A nanobody against a TonB C-terminal domain protein from Stenotrophomonas

The surface covered by this binder is mostly one face of a helix on the target, lined with small greasy residues and edged with acidic ones, plus a short aromatic loop beside it. The target is a TonB C-terminal domain-containing protein from Stenotrophomonas, and the binder is a nanobody. Each chain is numbered sequentially from its first residue, not by an antibody scheme.

Target sequence: MQRIDCLQAATPSEEAEEAVQKAAYVEAIRAQVLAQWVKPYTVHRGQLCPVMIHQAPGGHVIQFKVEAPCEFEAEGMNSLERAVLASSPLPYYGFEQVFSPRIRLRFLAE

Starting nanobody sequence: QVQLVESGGGLVQAGGSLRLSCAASGSNSNILYMGWYRQAPGKQRELVAAIIPGGAIFYADSVKGRFTLSRDNAKNTVYLQMNSLKPEDTAVYYCNVKSRKSYWGQGTQVTVSS

The two are predicted to dock like this:
């Protein structure tokens, strides 16, 4: 029977710092994509579209997927994809400790 | 290079209030978050409060409801309003700016007497 060593738990301050860094990371990605997004007329205020972005270390976008349910029509979905690809490489430096190869975002049309 | 100028520390009785400020200057256009840490003698530095560019604010559980972080984007300055201070809040408070690197102020002493 193999024994698994017990991992040392993070302190409350370390957990809070990680949460701040993760939130800053996700926001930096969203902001960069939104700066590239040319919203088509078919996307209306209040519509929500969840997406998943697959990326390599360094922030290089590999794949973009729209997740269900997405309230955008096809042109809206395509416009988000173009914005995500144009945003590559995504923010990476300074975020190495919270990097994730798969990022889920929700885009709310304003 | 980012320079941080802290002010507002001091000595105050328990139950009192202090307002800390931190002005960031220098060549850094990619601030990821700004905030405050503190370090009491013999303890590790701990996060007190932080704000990210989208405006979300995070507080340590020990200060939630008593401390308020705010930011003046035009001045690139953050403020920490500390109310209902307790002796346990006695520490050196450090301004922190995270970009590609972490930048730290020199620290300002906050002392809360019984």
């Amino acid at each position: 029977m193999q024994r698994i060593d017990c991992l040392q738990a993070a302190t409350p301050s370390e957990e809070a710092e990680e949460a701040v860094q993760k939130a800053a990371y996700v926001e930096a990605i969203r902001a960069q994509v939104l700066a590239q997004w040319v919203k088509p007329y078919t996307v209306h205020r209040g519509q929500l579209c969840p997406v998943m972005i697959h990326q390599a270390p360094g922030g290089h976008v590999i794949q973009f997927k729209v997740e269900a349910p997405c309230e955008f029509e096809a042109e809206g979905m395509n416009s988000l994809e173009r914005a995500v690809l144009a945003s590559s490489p995504l923010p990476y430096y300074g975020f190495e400790q919270v990097f994730s190869p798969r990022i889920r975002l929700r885009f709310l049309a304003e | 290079q980012v320079q941080l100028v802290e002010s507002g520390g001091g000595l105050v009785q328990a139950g009192g209030s202090l307002r800390l400020s931190c002005a960031a200057s220098g060549s850094n256009s990619n601030i990821l978050y700004m905030g405050w840490y503190r370090q009491a003698p013999g303890k590790q530095r701990e996060l007190v409060a932080a704000i990210i560019p989208g405006g979300a604010i995070f507080y340590a559980d020990s200060v939630k409801g008593r401390f308020t972080l705010s930011r003046d984007n035009a001045k690139n300055t953050v403020y920490l309003q500390m109310n209902s201070l307790k002796p346990e809040d006695t520490a050196v408070y450090y301004c922190n700016v995270k970009s590609r690197k972490s930048y730290w102020g020199q620290g300002t002493q906050v002392t809360v007497s019984s």

In the starting model, Y33 and L32 of the binder's CDR1 lay against the target's V20 and Q21 and against its F95, respectively. In CDR2, A50 met V20, I52 met A23 and A24, and F58 met V20 and A23. Two framework residues also took part: Y37 hydrogen-bonded to the target's E17, while L47 made a backbone hydrogen bond to S13 and rested on A16. The structures and the outcomes described here were all computed, not measured, so experiments might tell a different story. Each candidate was compared with the parent sequence, meaning the best design up to that point.

1. The first candidate carried I52->V in CDR2, where the isoleucine had nestled against the target's A23 and A24. We expected its binding to be much weaker than the parent sequence's, so I52 stayed. The model could not place V52 reliably, so there were no new contacts to read. Valine is only slightly smaller than isoleucine and just as greasy, and the contacts did not explain so large a predicted drop.

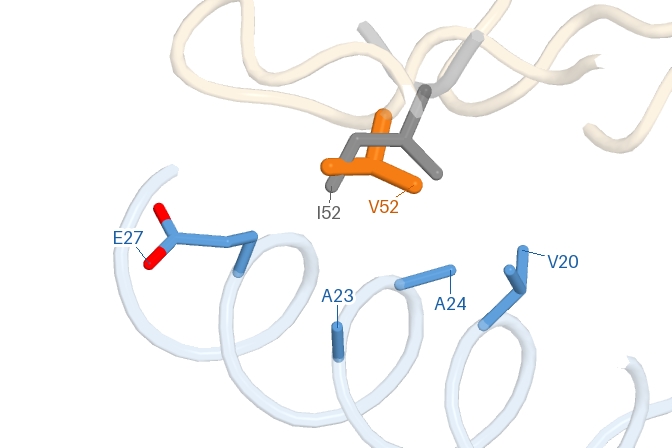
I52->V in the binder, with the old side chain in gray, the new one in orange and the target's V20, A23, A24 and E27 in blue. Only one of the repeated predictions is pictured each time, with dashes for its possible hydrogen bonds; the text follows the consensus of the predictions, so the two can differ.

2. Next came G54->P, also in CDR2. G54 sat near the target's E27 but made only slight contact with it. The predicted effect of the mutation on binding was unfavorable, and the parent sequence was kept. The position of P54 was too uncertain to interpret. Proline is bulkier and stiffer than glycine, so the loop may have been less able to settle against the helix, though that is only an inference.

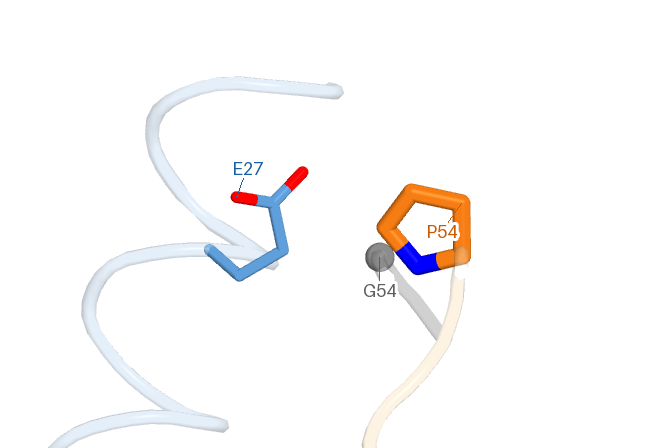
G54->P in the binder, shown with the target's E27.

3. This candidate combined L32->P/I52->V/R100->K, touching all three CDRs. In the parent, L32 lay on the target's F95, I52 lay on A23 and A24, and R100 in CDR3 just grazed Y93 and G94. With the three mutations in place, the binder appeared, in the prediction, to fall far behind the parent sequence, and none was carried forward. None of the new side chains was placed with confidence. I52->V had already been predicted to be strongly harmful by itself, so it may account for much of the loss. The shares of L32->P and R100->K could not be separated.

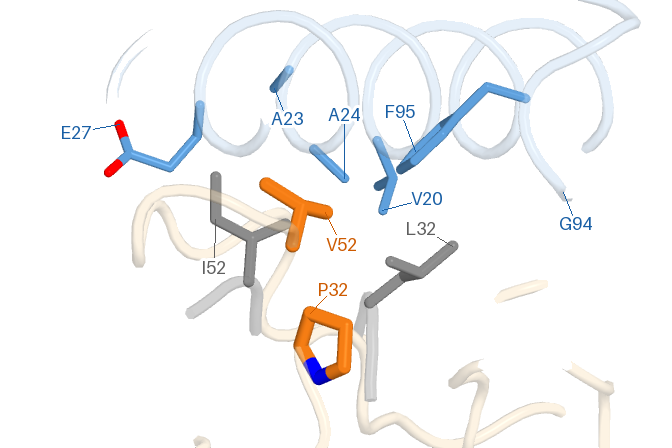
I52->V and L32->P laid onto the earlier design's pose, with the target's V20, A23, A24, E27, G94 and F95.

4. Y33->L then replaced a CDR1 tyrosine that had rested on the target's V20 and Q21. In the model, this variant looked like a much worse binder than the parent sequence, and Y33 was retained. No dependable contacts emerged for L33. Leucine is greasy but has neither the aromatic ring nor the hydroxyl of tyrosine, and a surface pairing a greasy valine with a polar glutamine may favor a side chain with both characters.

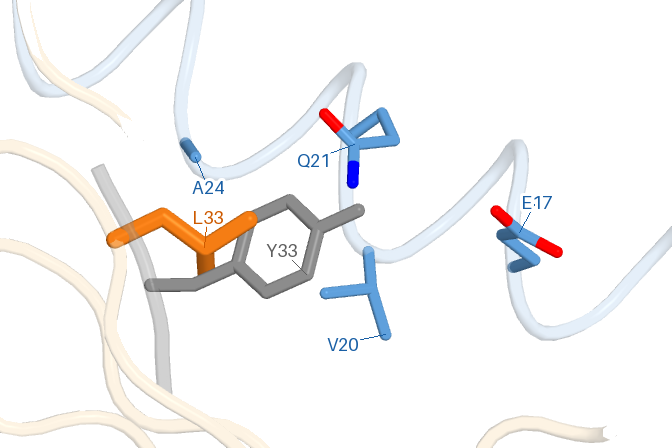
Y33->L in the binder, with the target's E17, V20, Q21 and A24.

5. L32->G stripped the side chain from the CDR1 residue that had covered the target's F95. We expected binding to be much weaker than the parent sequence's, and L32 remained in place. The model gave no trustworthy position for G32. The likely reason is simple: glycine offers no greasy side chain to cover an aromatic ring.

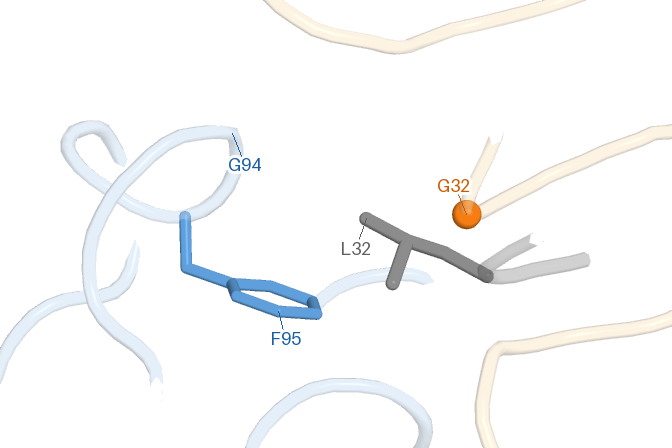
L32->G in the binder, with the target's G94 and F95.

6. L32->V changed the same CDR1 position, again starting from a leucine in contact with the target's F95. The predicted effect on binding was favorable, and V32 became part of the new parent sequence. The valine kept its contact with F95 and also reached Q21 on the helix. A somewhat smaller side chain that is still greasy may fit better between the loop and the helix.

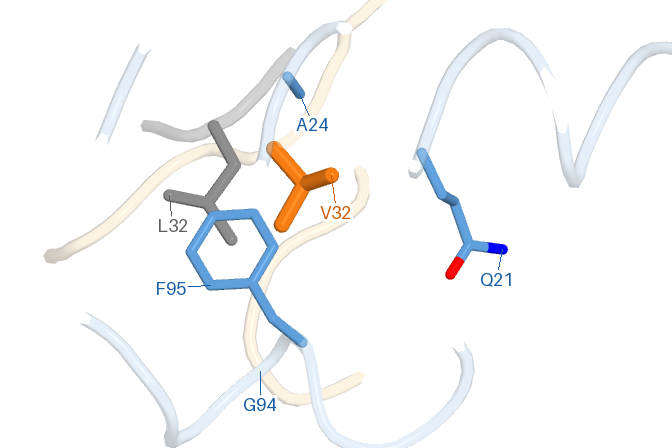
L32->V in the binder, with the target's Q21, A24, G94 and F95.

7. I52->T returned to the middle of CDR2, where I52 was still lying against the target's A23 and A24. With this mutation in place, the binder appeared to outbind the parent sequence in the prediction, and T52 was carried forward alongside V32. The threonine kept contact with A24, no longer leaned on A23, and formed a hydrogen bond with E27. The backbone of G54 also gained a hydrogen bond to E27. Threonine is close to valine in size but carries a hydroxyl, so polarity facing the acidic E27 is the likelier source of the gain.

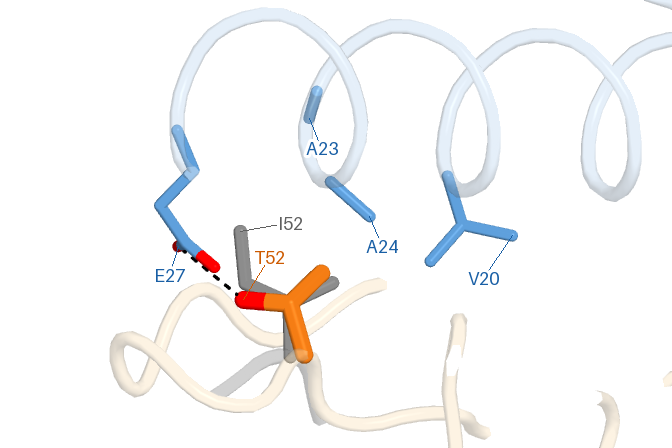
I52->T in the binder, with the target's V20, A23, A24 and E27.

8. T52->A tested that residue again, removing a side chain that touched the target's A24 and hydrogen-bonded to E27. The variant looked, by prediction, like a much worse binder than the parent sequence, and T52 stayed. A52 could not be positioned with confidence. Alanine is smaller and lacks the hydroxyl, so it cannot make the side-chain hydrogen bond to E27, which probably contributed to the loss.

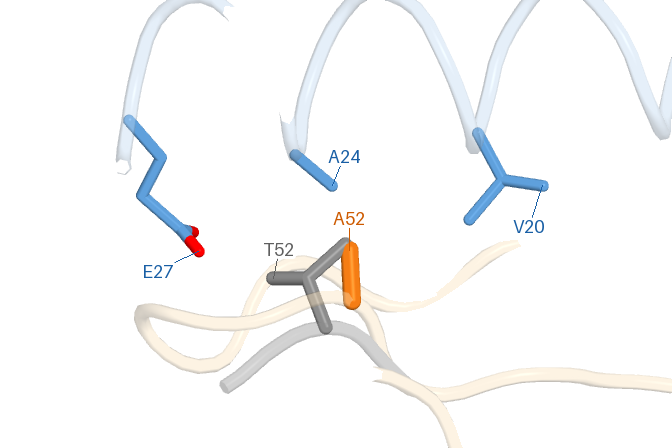
T52->A laid onto the earlier design's pose, with the target's V20, A24 and E27.

9. The next candidate joined P53->F/G54->T in CDR2 with R100->Y in CDR3. P53 had only brushed the target's E27, and G54 had given it a backbone hydrogen bond. R100 had lain on Y93 and G94 and formed a salt bridge with E96. We expected binding to be much weaker than the parent sequence's, and all three mutations were dropped. The modelled pose moved. F53 now covered E27 and A31, T54 both touched and hydrogen-bonded to E27, and Y100 merely skimmed Y93 and G94. Binder residues E46, T52 and D61 picked up contacts with the target's S13, E27 and P12, while V32 let go of Q21 and G94. Tyrosine has no positive charge to pair with E96, which may have hurt, but the three changes could not be told apart.

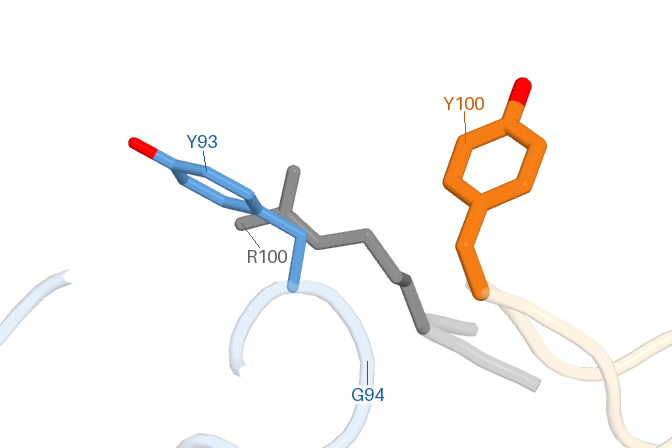
R100->Y, with the old binder laid onto the new pose, and the target's Y93 and G94.

10. G54->R placed a long, positively charged side chain where glycine's backbone had hydrogen-bonded to the target's E27. The predicted effect on binding was unfavorable, and G54 was kept. R54 did lie against E27, but the backbone hydrogen bond was gone and no salt bridge appeared in its place. Opposite charges alone might have suggested a gain, so the loss of that hydrogen bond is the more plausible reason.

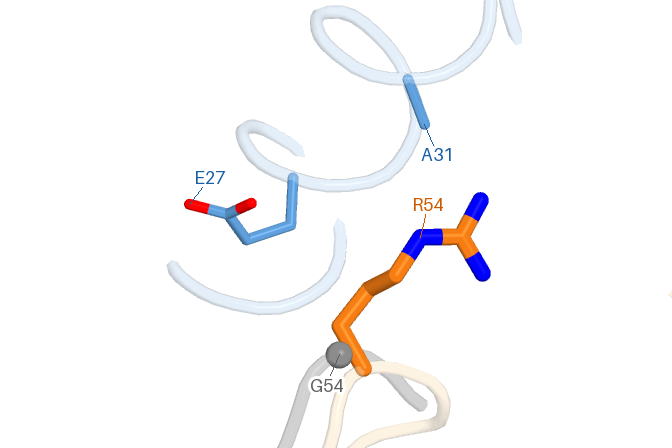
G54->R in the binder, with the target's E27 and A31.

11. T52->K put a lysine at the CDR2 position whose threonine touched the target's A24 and hydrogen-bonded to E27. With it in place, the binder appeared, in the prediction, to underperform the parent sequence by a wide margin, so T52 was retained. The model offered no reliable placement for K52. Lysine's charge is opposite to that of E27, but its side chain is much longer than threonine's and may not fit where T52 sat.

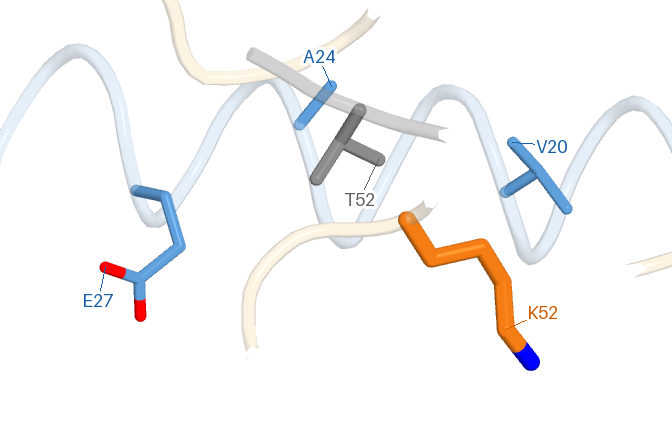
T52->K in the binder, with the target's V20, A24 and E27.

12. N30->Y/A56->E/R100->Y spread its changes over CDR1, CDR2 and CDR3. N30 had grazed the target's Y93, and A56 had come close to E27. R100 had covered Y93 and G94 and paired with E96. The variant looked like a worse binder than the parent sequence in the model, and nothing from it was adopted. Y30 now lay on Y93, but E56 made only a glancing contact with A23, and Y100 did the same with G94. The binder lost a positive charge near E96 and gained a negative one in the region of E27, and either could have hurt; the combination does not say which did.

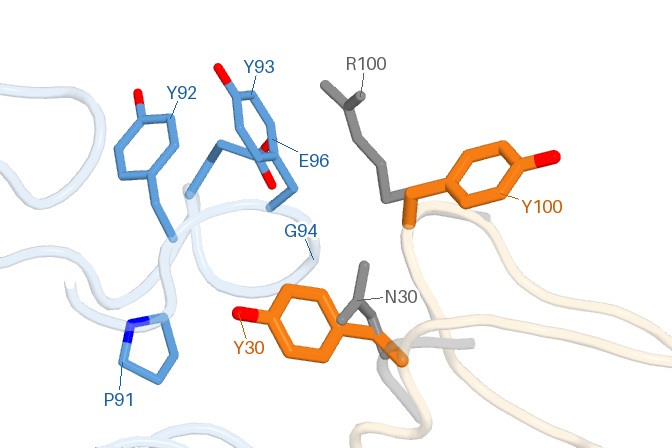
R100->Y and N30->Y in the binder, with the target's P91, Y92, Y93, G94 and E96.

13. F58->A cut back the large CDR2 side chain that had spanned the target's A19, V20 and A23. We expected binding to be weaker than the parent sequence's, and F58 stayed. A58 touched only V20. T52 gained a contact with V20, but the salt bridge between R100 and the target's E96 was lost. Alanine is probably too small to cover the greasy patch that phenylalanine had covered.

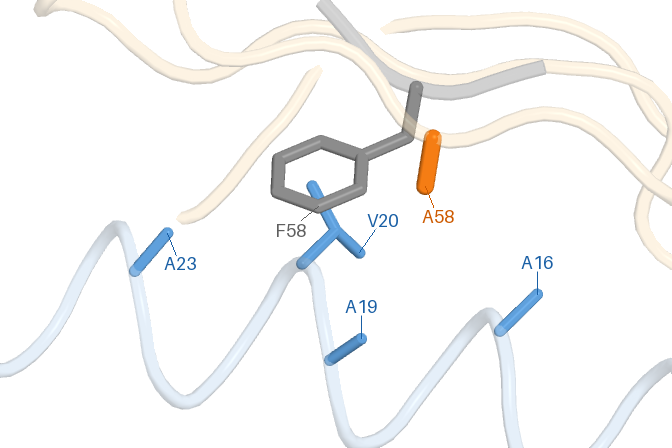
F58->A in the binder, with the target's A16, A19, V20 and A23.

14. F58->V tried a mid-sized greasy residue at the same spot, again replacing contacts with the target's A19, V20 and A23. The predicted effect on binding was essentially null, and the parent sequence kept its phenylalanine. V58 rested on A16, A19 and V20, while T52 took up a contact with A23. The greasy patch thus remained largely covered, which may be why little changed.

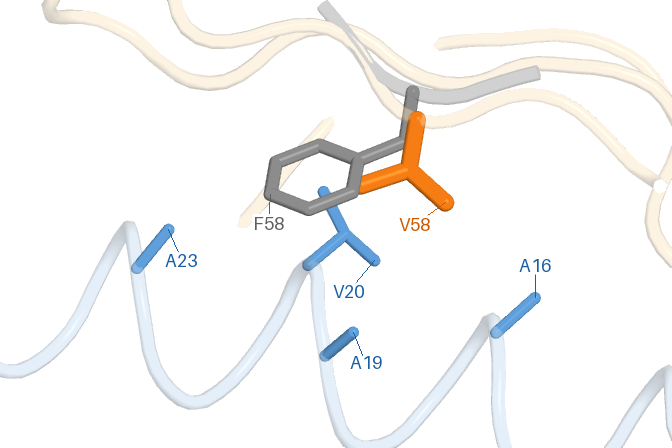
F58->V in the binder, with the target's A16, A19, V20 and A23.

15. N30->L/G54->A/A56->S made one change in CDR1 and two in CDR2. N30 had skimmed the target's Y93, G54 had hydrogen-bonded to E27 through its backbone, and A56 had only just reached E27. With all three in place, the binder appeared to outbind the parent sequence in the prediction, and all three were carried forward. L30 now covered F95, A54 touched E27 without the earlier backbone hydrogen bond, and S56 hydrogen-bonded to E27. V32 lost its contact with G94. Greasy cover for F95 and a polar partner for E27 both make chemical sense, but the gain belongs to the set, since no mutation was tested alone.

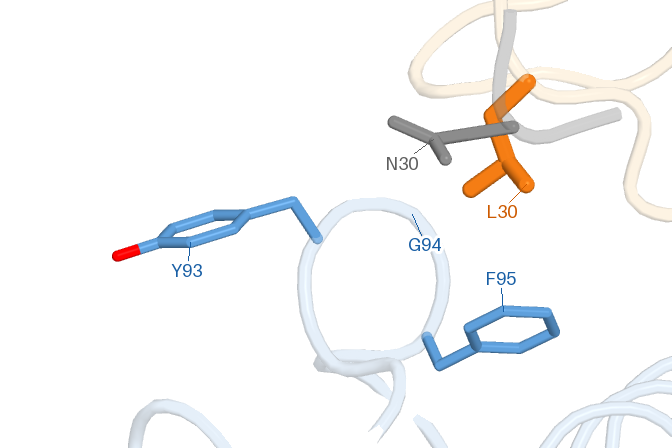
N30->L in the binder, with the target's Y93, G94 and F95.

16. V32->F enlarged the CDR1 residue that had bridged the target's Q21 and F95. The variant looked like a worse binder than the parent sequence in the prediction, so V32 remained. F32 lay on G94 and F95 but gave up Q21. T52 gained contact with E27, and A54 formed a backbone hydrogen bond to it, yet the salt bridge from R100 to E96 disappeared. Phenylalanine's greater bulk may have been hard to accommodate here, even though its aromatic ring suits F95.

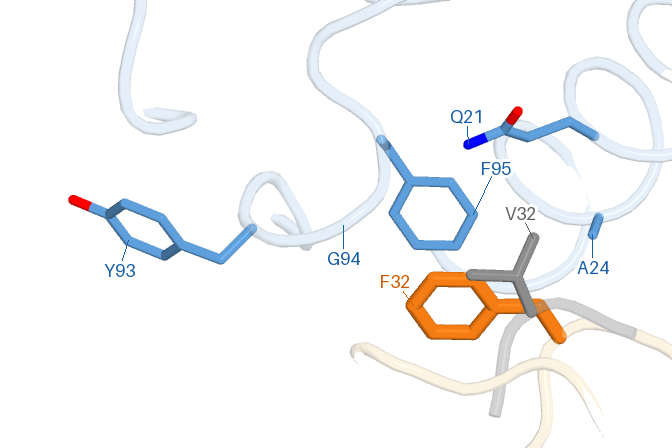
V32->F in the binder, with the target's Q21, A24, Y93, G94 and F95.

17. F58->I returned to the end of CDR2, where phenylalanine was still in contact with the target's A19, V20 and A23. We expected binding to be on par with the parent sequence's, and F58 was left in place. I58 settled on A16 and V20. Isoleucine is another sizeable greasy side chain, which probably explains how it could stand in for phenylalanine despite touching a different set of residues.

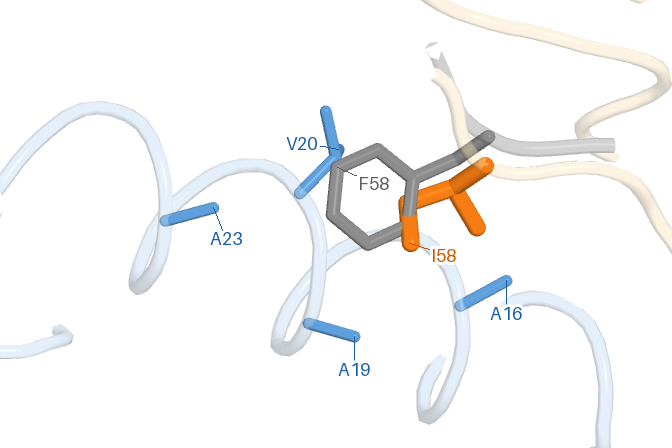
F58->I in the binder, with the target's A16, A19, V20 and A23.

18. S56->F swapped the small polar CDR2 residue that had hydrogen-bonded to the target's E27 for a large aromatic one. The predicted effect on binding was unfavorable, and S56 was kept. F56 turned up against A23, and neighboring F58 moved from A19 and A23 toward A16 while holding V20. The new ring has no polar group to offer E27, and losing that hydrogen bond is a plausible cause of the decline.

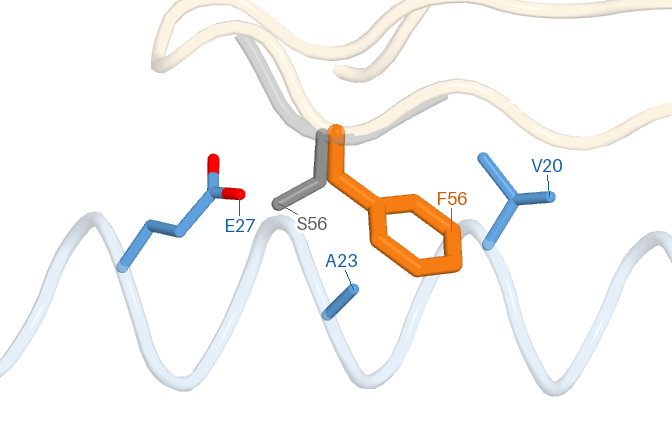
S56->F in the binder, with the target's V20, A23 and E27.

The best design overall was therefore the parent sequence left standing after the last candidate. It differed from the starting nanobody by N30->L/L32->V/I52->T/G54->A/A56->S and was predicted to bind far better than that starting point, with a confidently modelled interface.

Final nanobody sequence: QVQLVESGGGLVQAGGSLRLSCAASGSNSLIVYMGWYRQAPGKQRELVAAITPAGSIFYADSVKGRFTLSRDNAKNTVYLQMNSLKPEDTAVYYCNVKSRKSYWGQGTQVTVSS

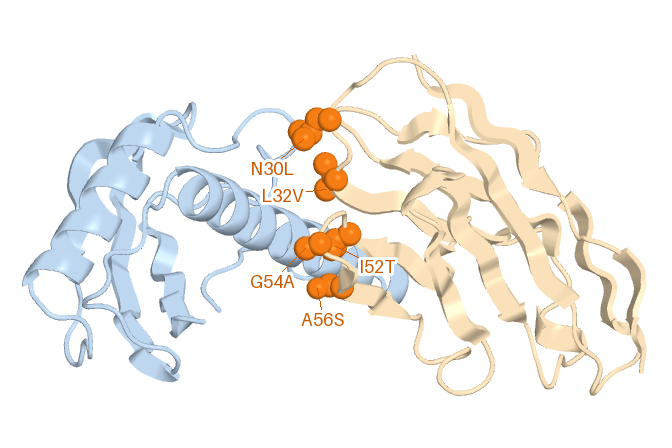
The whole final complex, with the target in pale blue, the binder in pale orange and the side chains that differ from the start as orange spheres.

The predictions favor a binder that covers the target's greasy helix face while giving its acidic residues suitable partners. At position 52 they favor threonine, which can touch A24 and hydrogen-bond to E27; valine, alanine and lysine all fared much worse there. At position 32 they favor valine, a mid-sized greasy residue that reaches both Q21 and F95. Leucine was acceptable but weaker, phenylalanine was worse than valine, and glycine was much worse than leucine. Position 33 appears to need its tyrosine, although leucine was the only alternative tried. Position 58 needs greasy bulk over V20 and the nearby alanines: phenylalanine, valine and isoleucine were predicted to be about equal, while alanine fell short.

Other lessons carry more doubt. Serine at 56 and alanine at 54 look suitable near E27, as does leucine at 30 against F95, but these three arrived together. Phenylalanine at 56 was unfavorable by itself, as were proline and arginine at 54. Arginine at 100 makes sense beside the acidic E96, and every candidate that replaced it lost ground, but always with other mutations present. Y37, L47 and A50 also contribute modelled contacts, with E17, S13, A16 and V20 among their partners, but they were never varied.

What to avoid, on these predictions, is trimming the greasy contacts down to alanine or glycine, forcing a long charged side chain in at 52, or giving up the polar partners of E27. Matching charge is not enough by itself: neither arginine at 54 nor lysine at 52 was predicted to help, despite the acidic residue nearby.